# Reshaping a nanobody against a cyanobacterial HEPN protein

The starting design is a nanobody that rests all three binding loops (CDRs) on a mostly helical face of its target, a HEPN domain-containing protein from Cyanophyceae.

Target sequence: MSSEIIDRIQKACDSLRAAQLLLGEGLPDFAMSRAYYTMFYVAEAFLISRDFRFSSHSATISAFGREFIKPKELPVEFHQFLLQAFQSRAIGDYGACGSIEIEEAQIHIERAQKFIDLANNYFQVEPDPDK

Starting nanobody: QVQLQESGGGLEQPGGSLRLSCATSGVPSYLYGMGWYRQAPGKQRELVATFLDPDDMDYADFVEGRFTISRDNAKNTVYLQMNGLRPEDTAVYYCHAEYFDIDKGEFLDYWGQGTQVTVSS

Computed backbone of the complex, before any changes:
């Protein structure tokens, strides 16, 4: 396993922990952003495993779909989750304060956990959520 | 419904230039990729250039730096600037767009009707 893949999975775990803490503090807009980054870092780990690296979020998301979702190597729901989180993060980042509800942020956090579980099973890694 | 409309084809001399346009209309899902393919008589349709992301373009090797793909998001239009035209560039050029329907979880492909590019020998 490359150190880059391990680093991305660790960043994903750290982001998920941050999302959970932020939601518990009543900050769903920030929690939403961290849940998105959890999913994004996992997508990057998958792409790095095939020597793909991109400079933008859109390119990374699109390549994840082309390399893993379109050939049905990973379940299509993960692409739906990533894209929905990407769009919701954009609303939370540019919208009025309180644009993201606590319930919505919680849904994305649960999906982000599923991304981490997917990566752990695929790469057989046990990330440290308390680092 | 997503529709693609190509324009800008025509007859040109070797070394000349053409600019192809592809306008899209309809309610978009997530735009996954957009680009140009070509098909010469008796040959398979082949990729010319594709727009993976605003910062990432992919060109077929035969392009050799002569063609440039670009995009105007405000007009929902993709362009192919074709310079240094050669007789072997003679083909019908097709606009292609790929979307992902987030709600249905489906990839969707759309093709234009094509525009003829003819380079005299």
């Amino acid at each position: 396993m490359s150190s880059e893949i391990i680093d991305r999975i660790q960043k994903a775990c750290d982001s998920l922990r941050a999302a959970q803490l932020l939601l518990g503090e009543g900050l769903p807009d920030f929690a939403m952003s961290r849940a998105y980054y959890t999913m994004f870092y996992v997508a990057e780990a998958f792409l790095i495993s095939r020597d793909f690296r991109f400079s933008s979020h859109s390119a990374t998301i699109s390549a994840f779909g082309r390399e893993f979702i379109k050939p049905k190597e990973l379940p299509v729901e993960f692409h739906q989750f990533l894209l929905q989180a990407f769009q919701s993060r954009a609303i939370g980042d540019y919208g009025a304060c309180g644009s993201i509800e606590i319930e919505e942020a919680q849904i994305h956090i649960e999906r982000a956990q599923k991304f981490i579980d997917l990566a752990n099973n695929y790469f057989q890694v046990e990330p440290d959520p308390d680092k | 419904q997503v529709q693609l409309q190509e324009s800008g084809g025509g007859l040109e001399q070797p070394g000349g230039s053409l600019r192809l346009s592809c306008a899209t209309s309809g309610v978009p899902s997530y735009l996954y990729g957009m680009g140009w393919y070509r098909q010469a008589p008796g040959k398979q349709r082949e990729l010319v250039a594709t727009f993976l992301d605003p910062d990432d373009m992919d060109y077929a090797d035969f392009v050799e730096g002569r063609f440039t793909i670009s995009r105007d998001n405000a007009k929902n239009t993709v362009y192919l600037q074709m310079n240094g035209l050669r007789p072997e560039d003679t083909a019908v050029y097709y606009c292609h767009a790929e979307y992902f329907d987030i709600d249905k979880g489906e990839f969707l492909d759309y093709w234009g009707q094509g525009t003829q590019v003819t380079v005299s020998s």

Residues are numbered sequentially along each chain, not by an antibody scheme. In CDR1, Tyr30 lies against target Leu83 and Tyr32 against target Ser62. CDR2 reaches target Ala59 through Asp53. In CDR3, Phe100, Ile102 and Phe107 cover a patch spanning target Ile69 to Gln84, while Glu98 pairs with target Lys70.

All structures and binding effects here are computed predictions rather than measurements. Each mutant is built from and compared with the incumbent, the best design so far. Headings name nanobody positions.

## Tyrosine 32 to isoleucine, aspartate 56 to tyrosine, lysine 104 to threonine

Tyr32 hydrogen-bonds to target His79 and the backbone of Ile61, Ser62, Gly65 and Arg66. Asp56 only grazes target Phe54, as Lys104 does Gln80. How does this exchange fare?

The modelled interface improves, and the mutant becomes the incumbent. Ile32 gives up those bonds and Thr104 stays peripheral, but Tyr56 packs against target Phe52, Phe54 and Ala63 and hydrogen-bonds to Glu67. A ring on this greasy patch probably outweighs the losses.

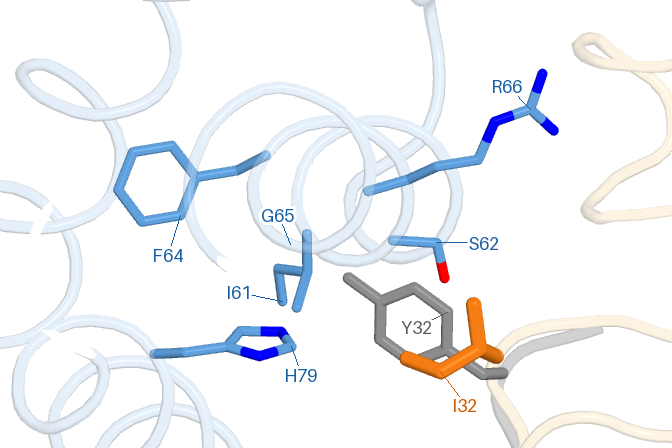
Tyrosine 32 to isoleucine near target Ser62, Arg66 and His79, with the old side chain gray, the new one orange and target residues blue. Only one of the repeated predictions is pictured each time, with dashes for its possible hydrogen bonds; some don't hold up in repeat predictions, and the text doesn't count them.

## Aspartate 53 to serine, aspartate 55 to glutamate, aspartate 58 to glutamate

Asp53 hydrogen-bonds to target Ser56 and Ser58, Asp55 bonds to target Ser55, and Asp58 forms a salt bridge with target Arg66. What does reworking these CDR2 acids do?

It is predicted to boost binding, and all three replacements carry forward. Ser53 and Glu58 lose their polar links, while Glu55 keeps its bonds and adds packing on target Phe54. Nanobody Leu52 settles onto target Ala59 and Ala63, suggesting a snugger loop.

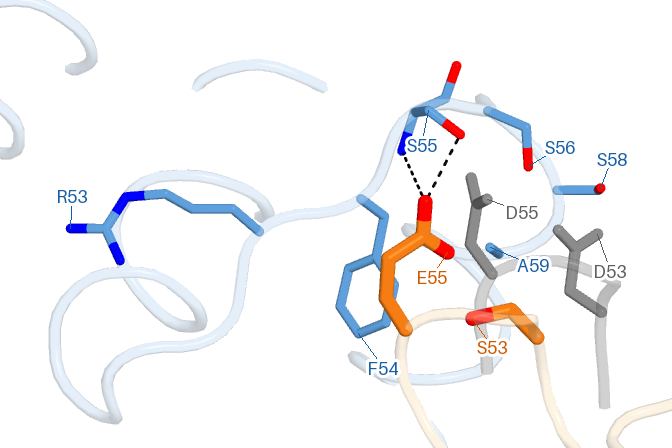
Aspartate 55 to glutamate and aspartate 53 to serine near target Phe54, Ser55 and Ala59.

## Threonine 50 to isoleucine, threonine 104 to lysine, phenylalanine 107 to isoleucine

Thr50 brushes target Arg66, and Thr104 brushes Gln80. Phe107 covers target Gly65, Ile69, Lys70 and His79. Which way does the prediction move?

The mutant is a poorer predicted binder. Ile50 packs on target Arg66 and Lys104 makes no lasting contact, while Ile107 retains only target Lys70. Isoleucine may be too small to span that surface, and nanobody Tyr30 also loses its hydrogen bonds.

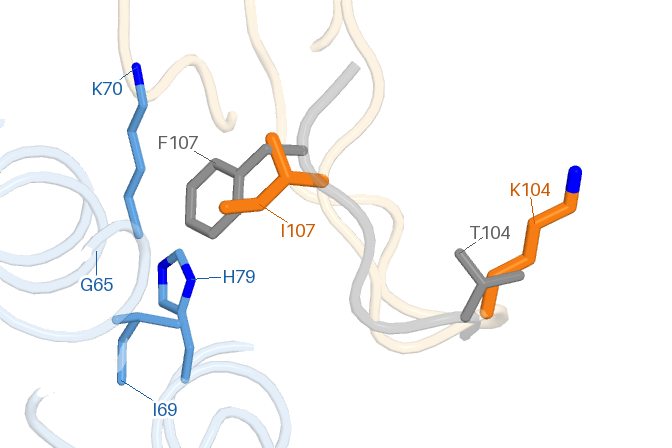
Phenylalanine 107 to isoleucine and threonine 104 to lysine, shown with target Ile69, Lys70 and His79.

## Tyrosine 30 to threonine, phenylalanine 100 to glutamine, isoleucine 102 to glycine

Tyr30 now hydrogen-bonds to target Ser58 and Ser62, Phe100 rests on target Val76, His79 and Gln80, and Ile102 meets target Gln84. All three touch target Leu83. What do smaller side chains do here?

The modelled interface deteriorates sharply, leaving no reliable binding arrangement. Stripping the nonpolar cover from target Leu83 is a plausible cause.

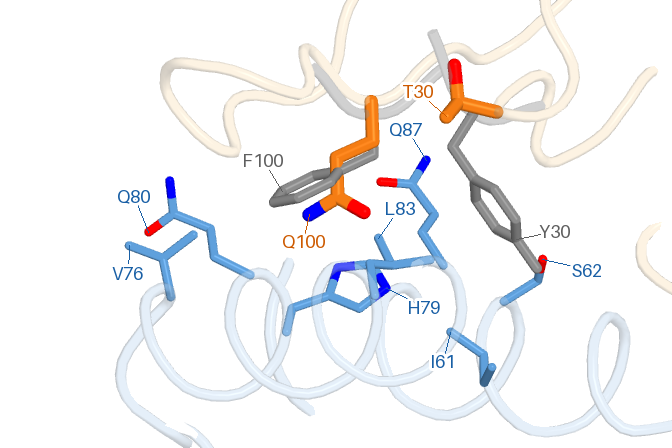
Phenylalanine 100 to glutamine and tyrosine 30 to threonine, overlaid on the incumbent's pose near target Ser62, His79 and Leu83.

## Leucine 31 to glutamine, threonine 50 to aspartate, aspartate 103 to leucine

Leu31 skims target Ser62, Thr50 skims Arg66, and Asp103 bonds to target Gln80 through its own backbone. Does this set help or hurt?

It is expected to help, and the mutant takes over as incumbent. Asp50 forms a salt bridge with target Arg66, the likeliest source of the gain. Gln31 remains marginal, and Leu103 keeps the backbone bond, which needs no particular side chain.

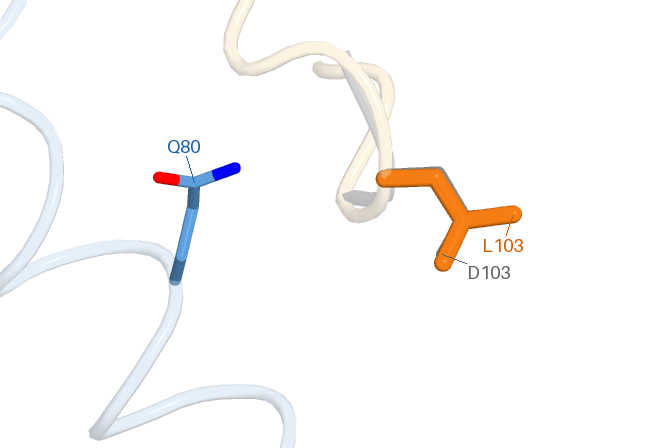
Aspartate 103 to leucine beside target Gln80.

## Isoleucine 32 to glutamate, leucine 52 to tyrosine, glycine 105 to glutamine

Ile32 sits on target Ser62, Leu52 nestles among target Ala59, Ser62, Ala63 and Arg66, and Gly105 hardly reaches target Val76 and Gln80. What do larger, more polar residues bring?

They are computed to be strongly unfavorable. Glu32 and Gln105 gain hydrogen bonds to target His79 and Gln80, respectively, but Tyr52 holds only target Arg66 and the Asp50 salt bridge disappears. The ring may fit poorly where leucine sat.

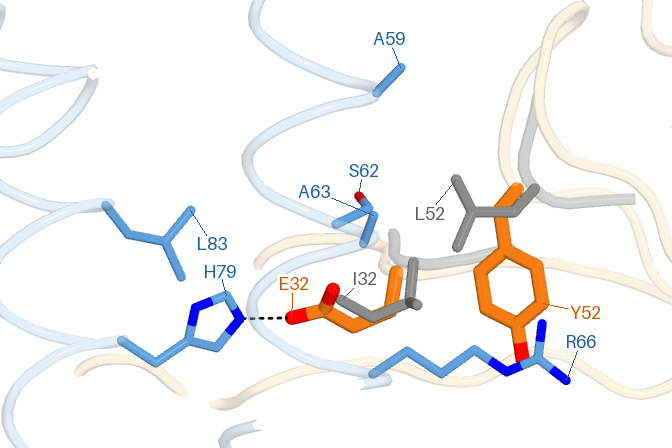
Leucine 52 to tyrosine and isoleucine 32 to glutamate near target Ala59, Ala63, Arg66 and His79.

## Aspartate 50 to leucine, leucine 52 to histidine, phenylalanine 100 to serine

Asp50 pairs with target Arg66, Leu52 covers the target's two nearby alanines, and Phe100 spans target Val76 to Leu83. How does the mutant compare?

It is a far poorer predicted binder. Leu50 cannot form a salt bridge, His52 keeps only target Arg66, and Ser100 scarcely reaches the target. Any of these losses could contribute.

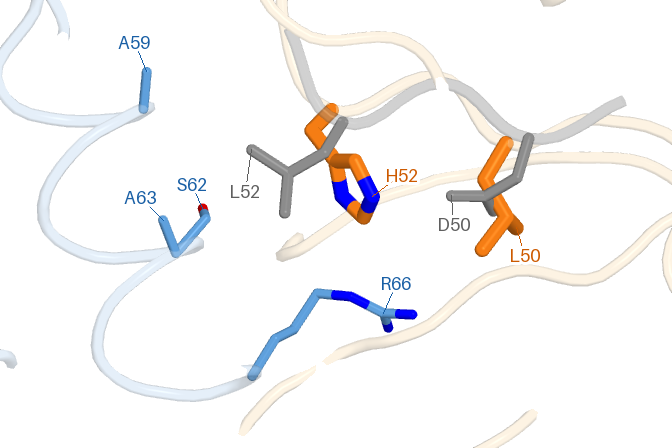
Leucine 52 to histidine and aspartate 50 to leucine near target Ala59, Ala63 and Arg66.

## Isoleucine 32 to tyrosine, aspartate 50 to threonine, proline 54 to glutamate

Ile32 touches target Ser62, Asp50 holds target Arg66, and Pro54 has no stable partner. What happens when two starting residues return alongside a new acid?

The combination is predicted to diminish binding greatly. Tyr32 reaches target Gly65, Arg66 and His79, but Thr50 and Glu54 make no lasting contact. Nanobody Tyr30 loses packing on target Ile61 and Ser62, perhaps compounding the lost salt bridge.

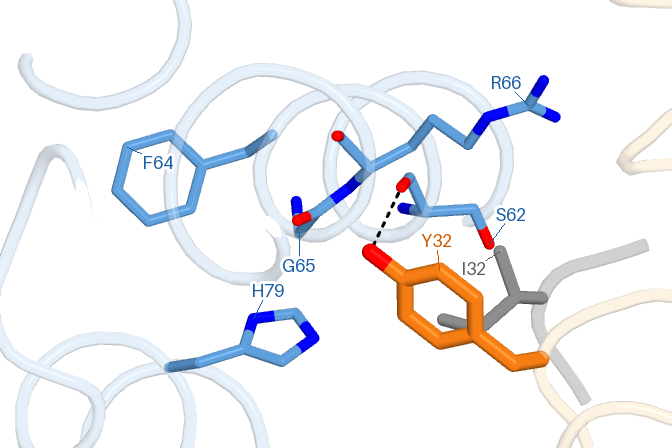
Isoleucine 32 to tyrosine near target Ser62, Gly65, Arg66 and His79.

## Isoleucine 32 to tyrosine, leucine 52 to lysine, tyrosine 56 to arginine

Ile32 and Leu52 share target Ser62, while Tyr56 stretches from target Phe52 to Glu67. How does a more positive CDR2 fare?

The modelled interface deteriorates badly. Tyr32 hydrogen-bonds to target His79 and the Lys52 backbone to Arg66, but Lys52 and Arg56 pack only on target Phe52. Positive charges probably suit neither the nonpolar patch nor neighboring target Arg66.

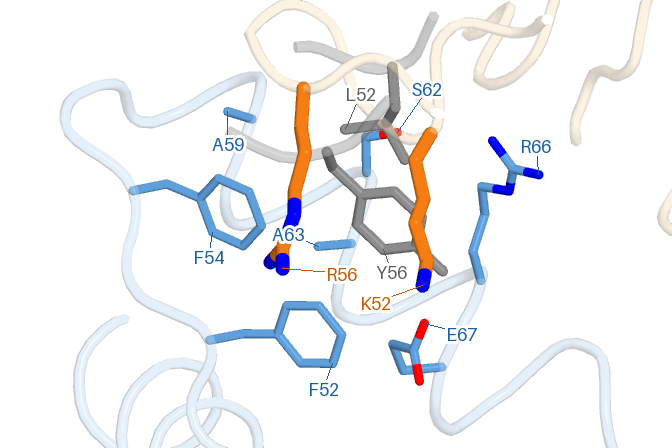
Tyrosine 56 to arginine and leucine 52 to lysine near target Phe52, Phe54, Arg66 and Glu67.

## Leucine 52 to arginine, leucine 103 to isoleucine, phenylalanine 107 to serine

Leu52 lies beside target Arg66, the Leu103 backbone bonds to target Gln80, and Phe107 covers target Ile69 and its neighbors. What is the effect?

These replacements are expected to hurt severely, and no dependable pose emerges. Losing nonpolar packing in two loops seems a likelier cause than the mild change at 103.

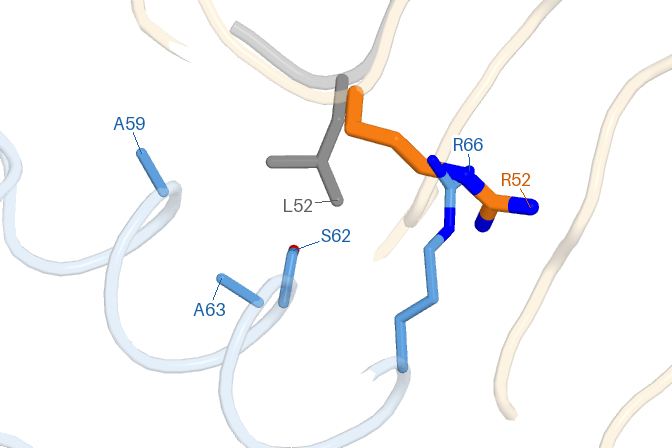
Leucine 52 to arginine, overlaid on the incumbent's pose near target Ala59, Ala63 and Arg66.

## Tyrosine 30 to asparagine, aspartate 50 to glutamate, phenylalanine 107 to tyrosine

Tyr30 bridges target Ser58, Ile61, Ser62 and Leu83. Asp50 pairs with target Arg66, and Phe107 reaches target His79. Where do two conservative swaps and one larger change lead?

The result is computed to be highly unfavorable. Glu50 preserves the salt bridge and Tyr107 adds a hydrogen bond to target His79, but Asn30 bonds only to target Gln87. Losing the Tyr30 ring may matter most, although Leu52 also slips off the target's alanines.

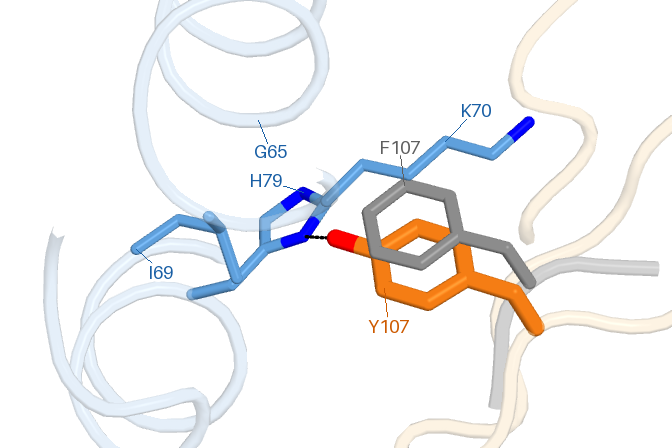
Phenylalanine 107 to tyrosine near target Ile69, Lys70 and His79.

## Isoleucine 32 to glutamate, aspartate 50 to glycine, isoleucine 102 to leucine

Ile32 meets target Ser62, Asp50 meets Arg66, and Ile102 rests on target Leu83 and Gln84. What follows from moving an acid from CDR2 to CDR1?

Predicted binding is greatly diminished, and the nanobody shifts position. Glu32 pairs with target Arg89, Leu102 lands on target Ala90, Ile91 and Tyr94, and Gly50 only grazes target Ser55. The relocated charge may encourage the move.

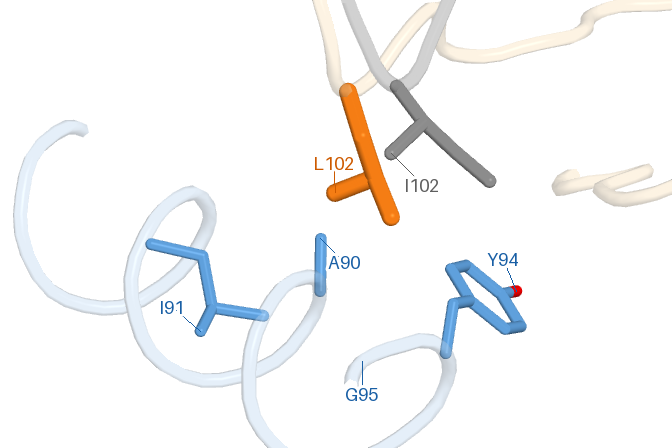
Isoleucine 102 to leucine near target Ala90, Ile91 and Tyr94, with the incumbent overlaid on the mutant's pose.

## Tyrosine 30 to lysine, leucine 52 to glutamate, leucine 103 to asparagine

Tyr30 and Leu52 both pack on target Ser62, and the Leu103 backbone bonds to target Gln80. Is the trade for charged and polar groups favorable?

This mutant is a much poorer predicted binder. Glu52 gains a salt bridge to target Arg66 but leaves the alanines, Lys30 retains only target Leu83, and Asn103 loses the backbone bond. The added ion pair apparently cannot repay these losses.

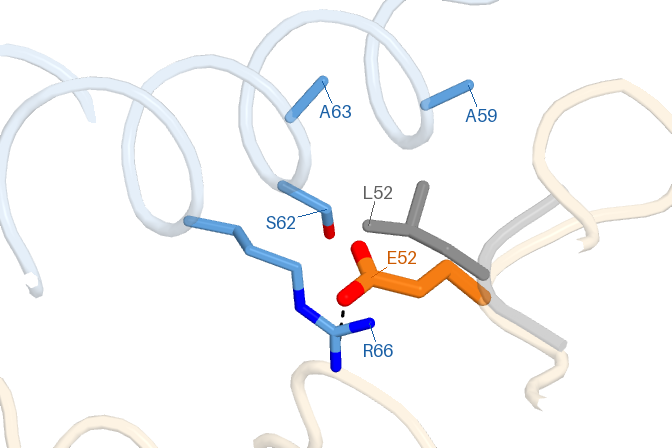
Leucine 52 to glutamate near target Ala59, Ala63 and Arg66.

## Isoleucine 32 to leucine, glutamate 98 to aspartate, isoleucine 102 to glutamine

Ile32 contacts target Ser62, Glu98 pairs with both target Arg66 and Lys70, and Ile102 packs on target Leu83 and Gln84. How do these modest changes fare?

They are expected to hurt. Leu32 moves to target Arg66, Asp98 keeps both salt bridges, and Gln102 trades target Gln84 for a hydrogen bond to Gln87. Nanobody Leu103 loses its backbone bond, but the contacts offer no clear explanation.

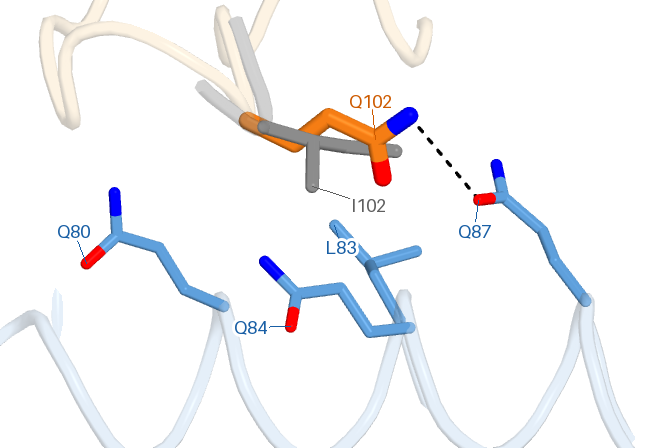
Isoleucine 102 to glutamine near target Gln80, Leu83, Gln84 and Gln87.

## Isoleucine 32 to serine, glutamate 98 to serine, glycine 105 to alanine

Ile32 lies on target Ser62, Glu98 links target Arg66 and Lys70, and Gly105 sits at the rim near target Val76. What do three small residues do?

The modelled interface deteriorates drastically, with no trustworthy placement of the nanobody. Removing the acid that served two positive target residues is a plausible reason.

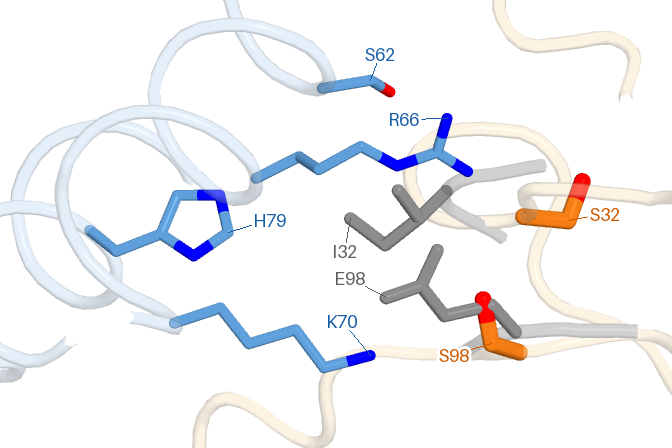
Isoleucine 32 to serine and glutamate 98 to serine, overlaid on the incumbent's pose near target Ser62, Arg66 and Lys70.

## What the target asks of a binder

The best design is the incumbent, carrying Gln31, Ile32, Asp50, Ser53, Glu55, Tyr56, Glu58, Leu103 and Thr104. It is a far better predicted binder than the start, with a confidently modelled interface.

Final nanobody: QVQLQESGGGLEQPGGSLRLSCATSGVPSYQIGMGWYRQAPGKQRELVADFLSPEYMEYADFVEGRFTISRDNAKNTVYLQMNGLRPEDTAVYYCHAEYFDILTGEFLDYWGQGTQVTVSS

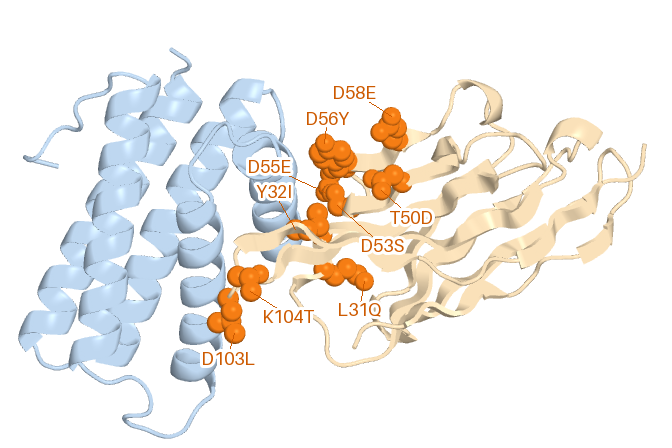
The final complex, with the target pale blue, the nanobody pale orange and side chains that differ from the start as orange spheres.

Because replacements always came in threes, each position's role is an inference. The predictions favor broad nonpolar coverage: tyrosine at nanobody position 56 over target Phe52 and Phe54, leucine at 52 over target Ala59 and Ala63, and phenylalanine at 107 over target Ile69. Around target Leu83, they favor the nanobody's Tyr30, Phe100 and Ile102.

They also favor acids at 50 and 98 facing target Arg66 and Lys70, and compact isoleucine at 32. Glu55 adds hydrogen bonds to target Ser55, while the backbone at 102 and 103 holds target Gln80.

The changes to avoid are shrinking the aromatic residues, putting charged or ring-bearing side chains at 52, and removing either acid. In these models, a new hydrogen bond or salt bridge often fails to make up for lost packing.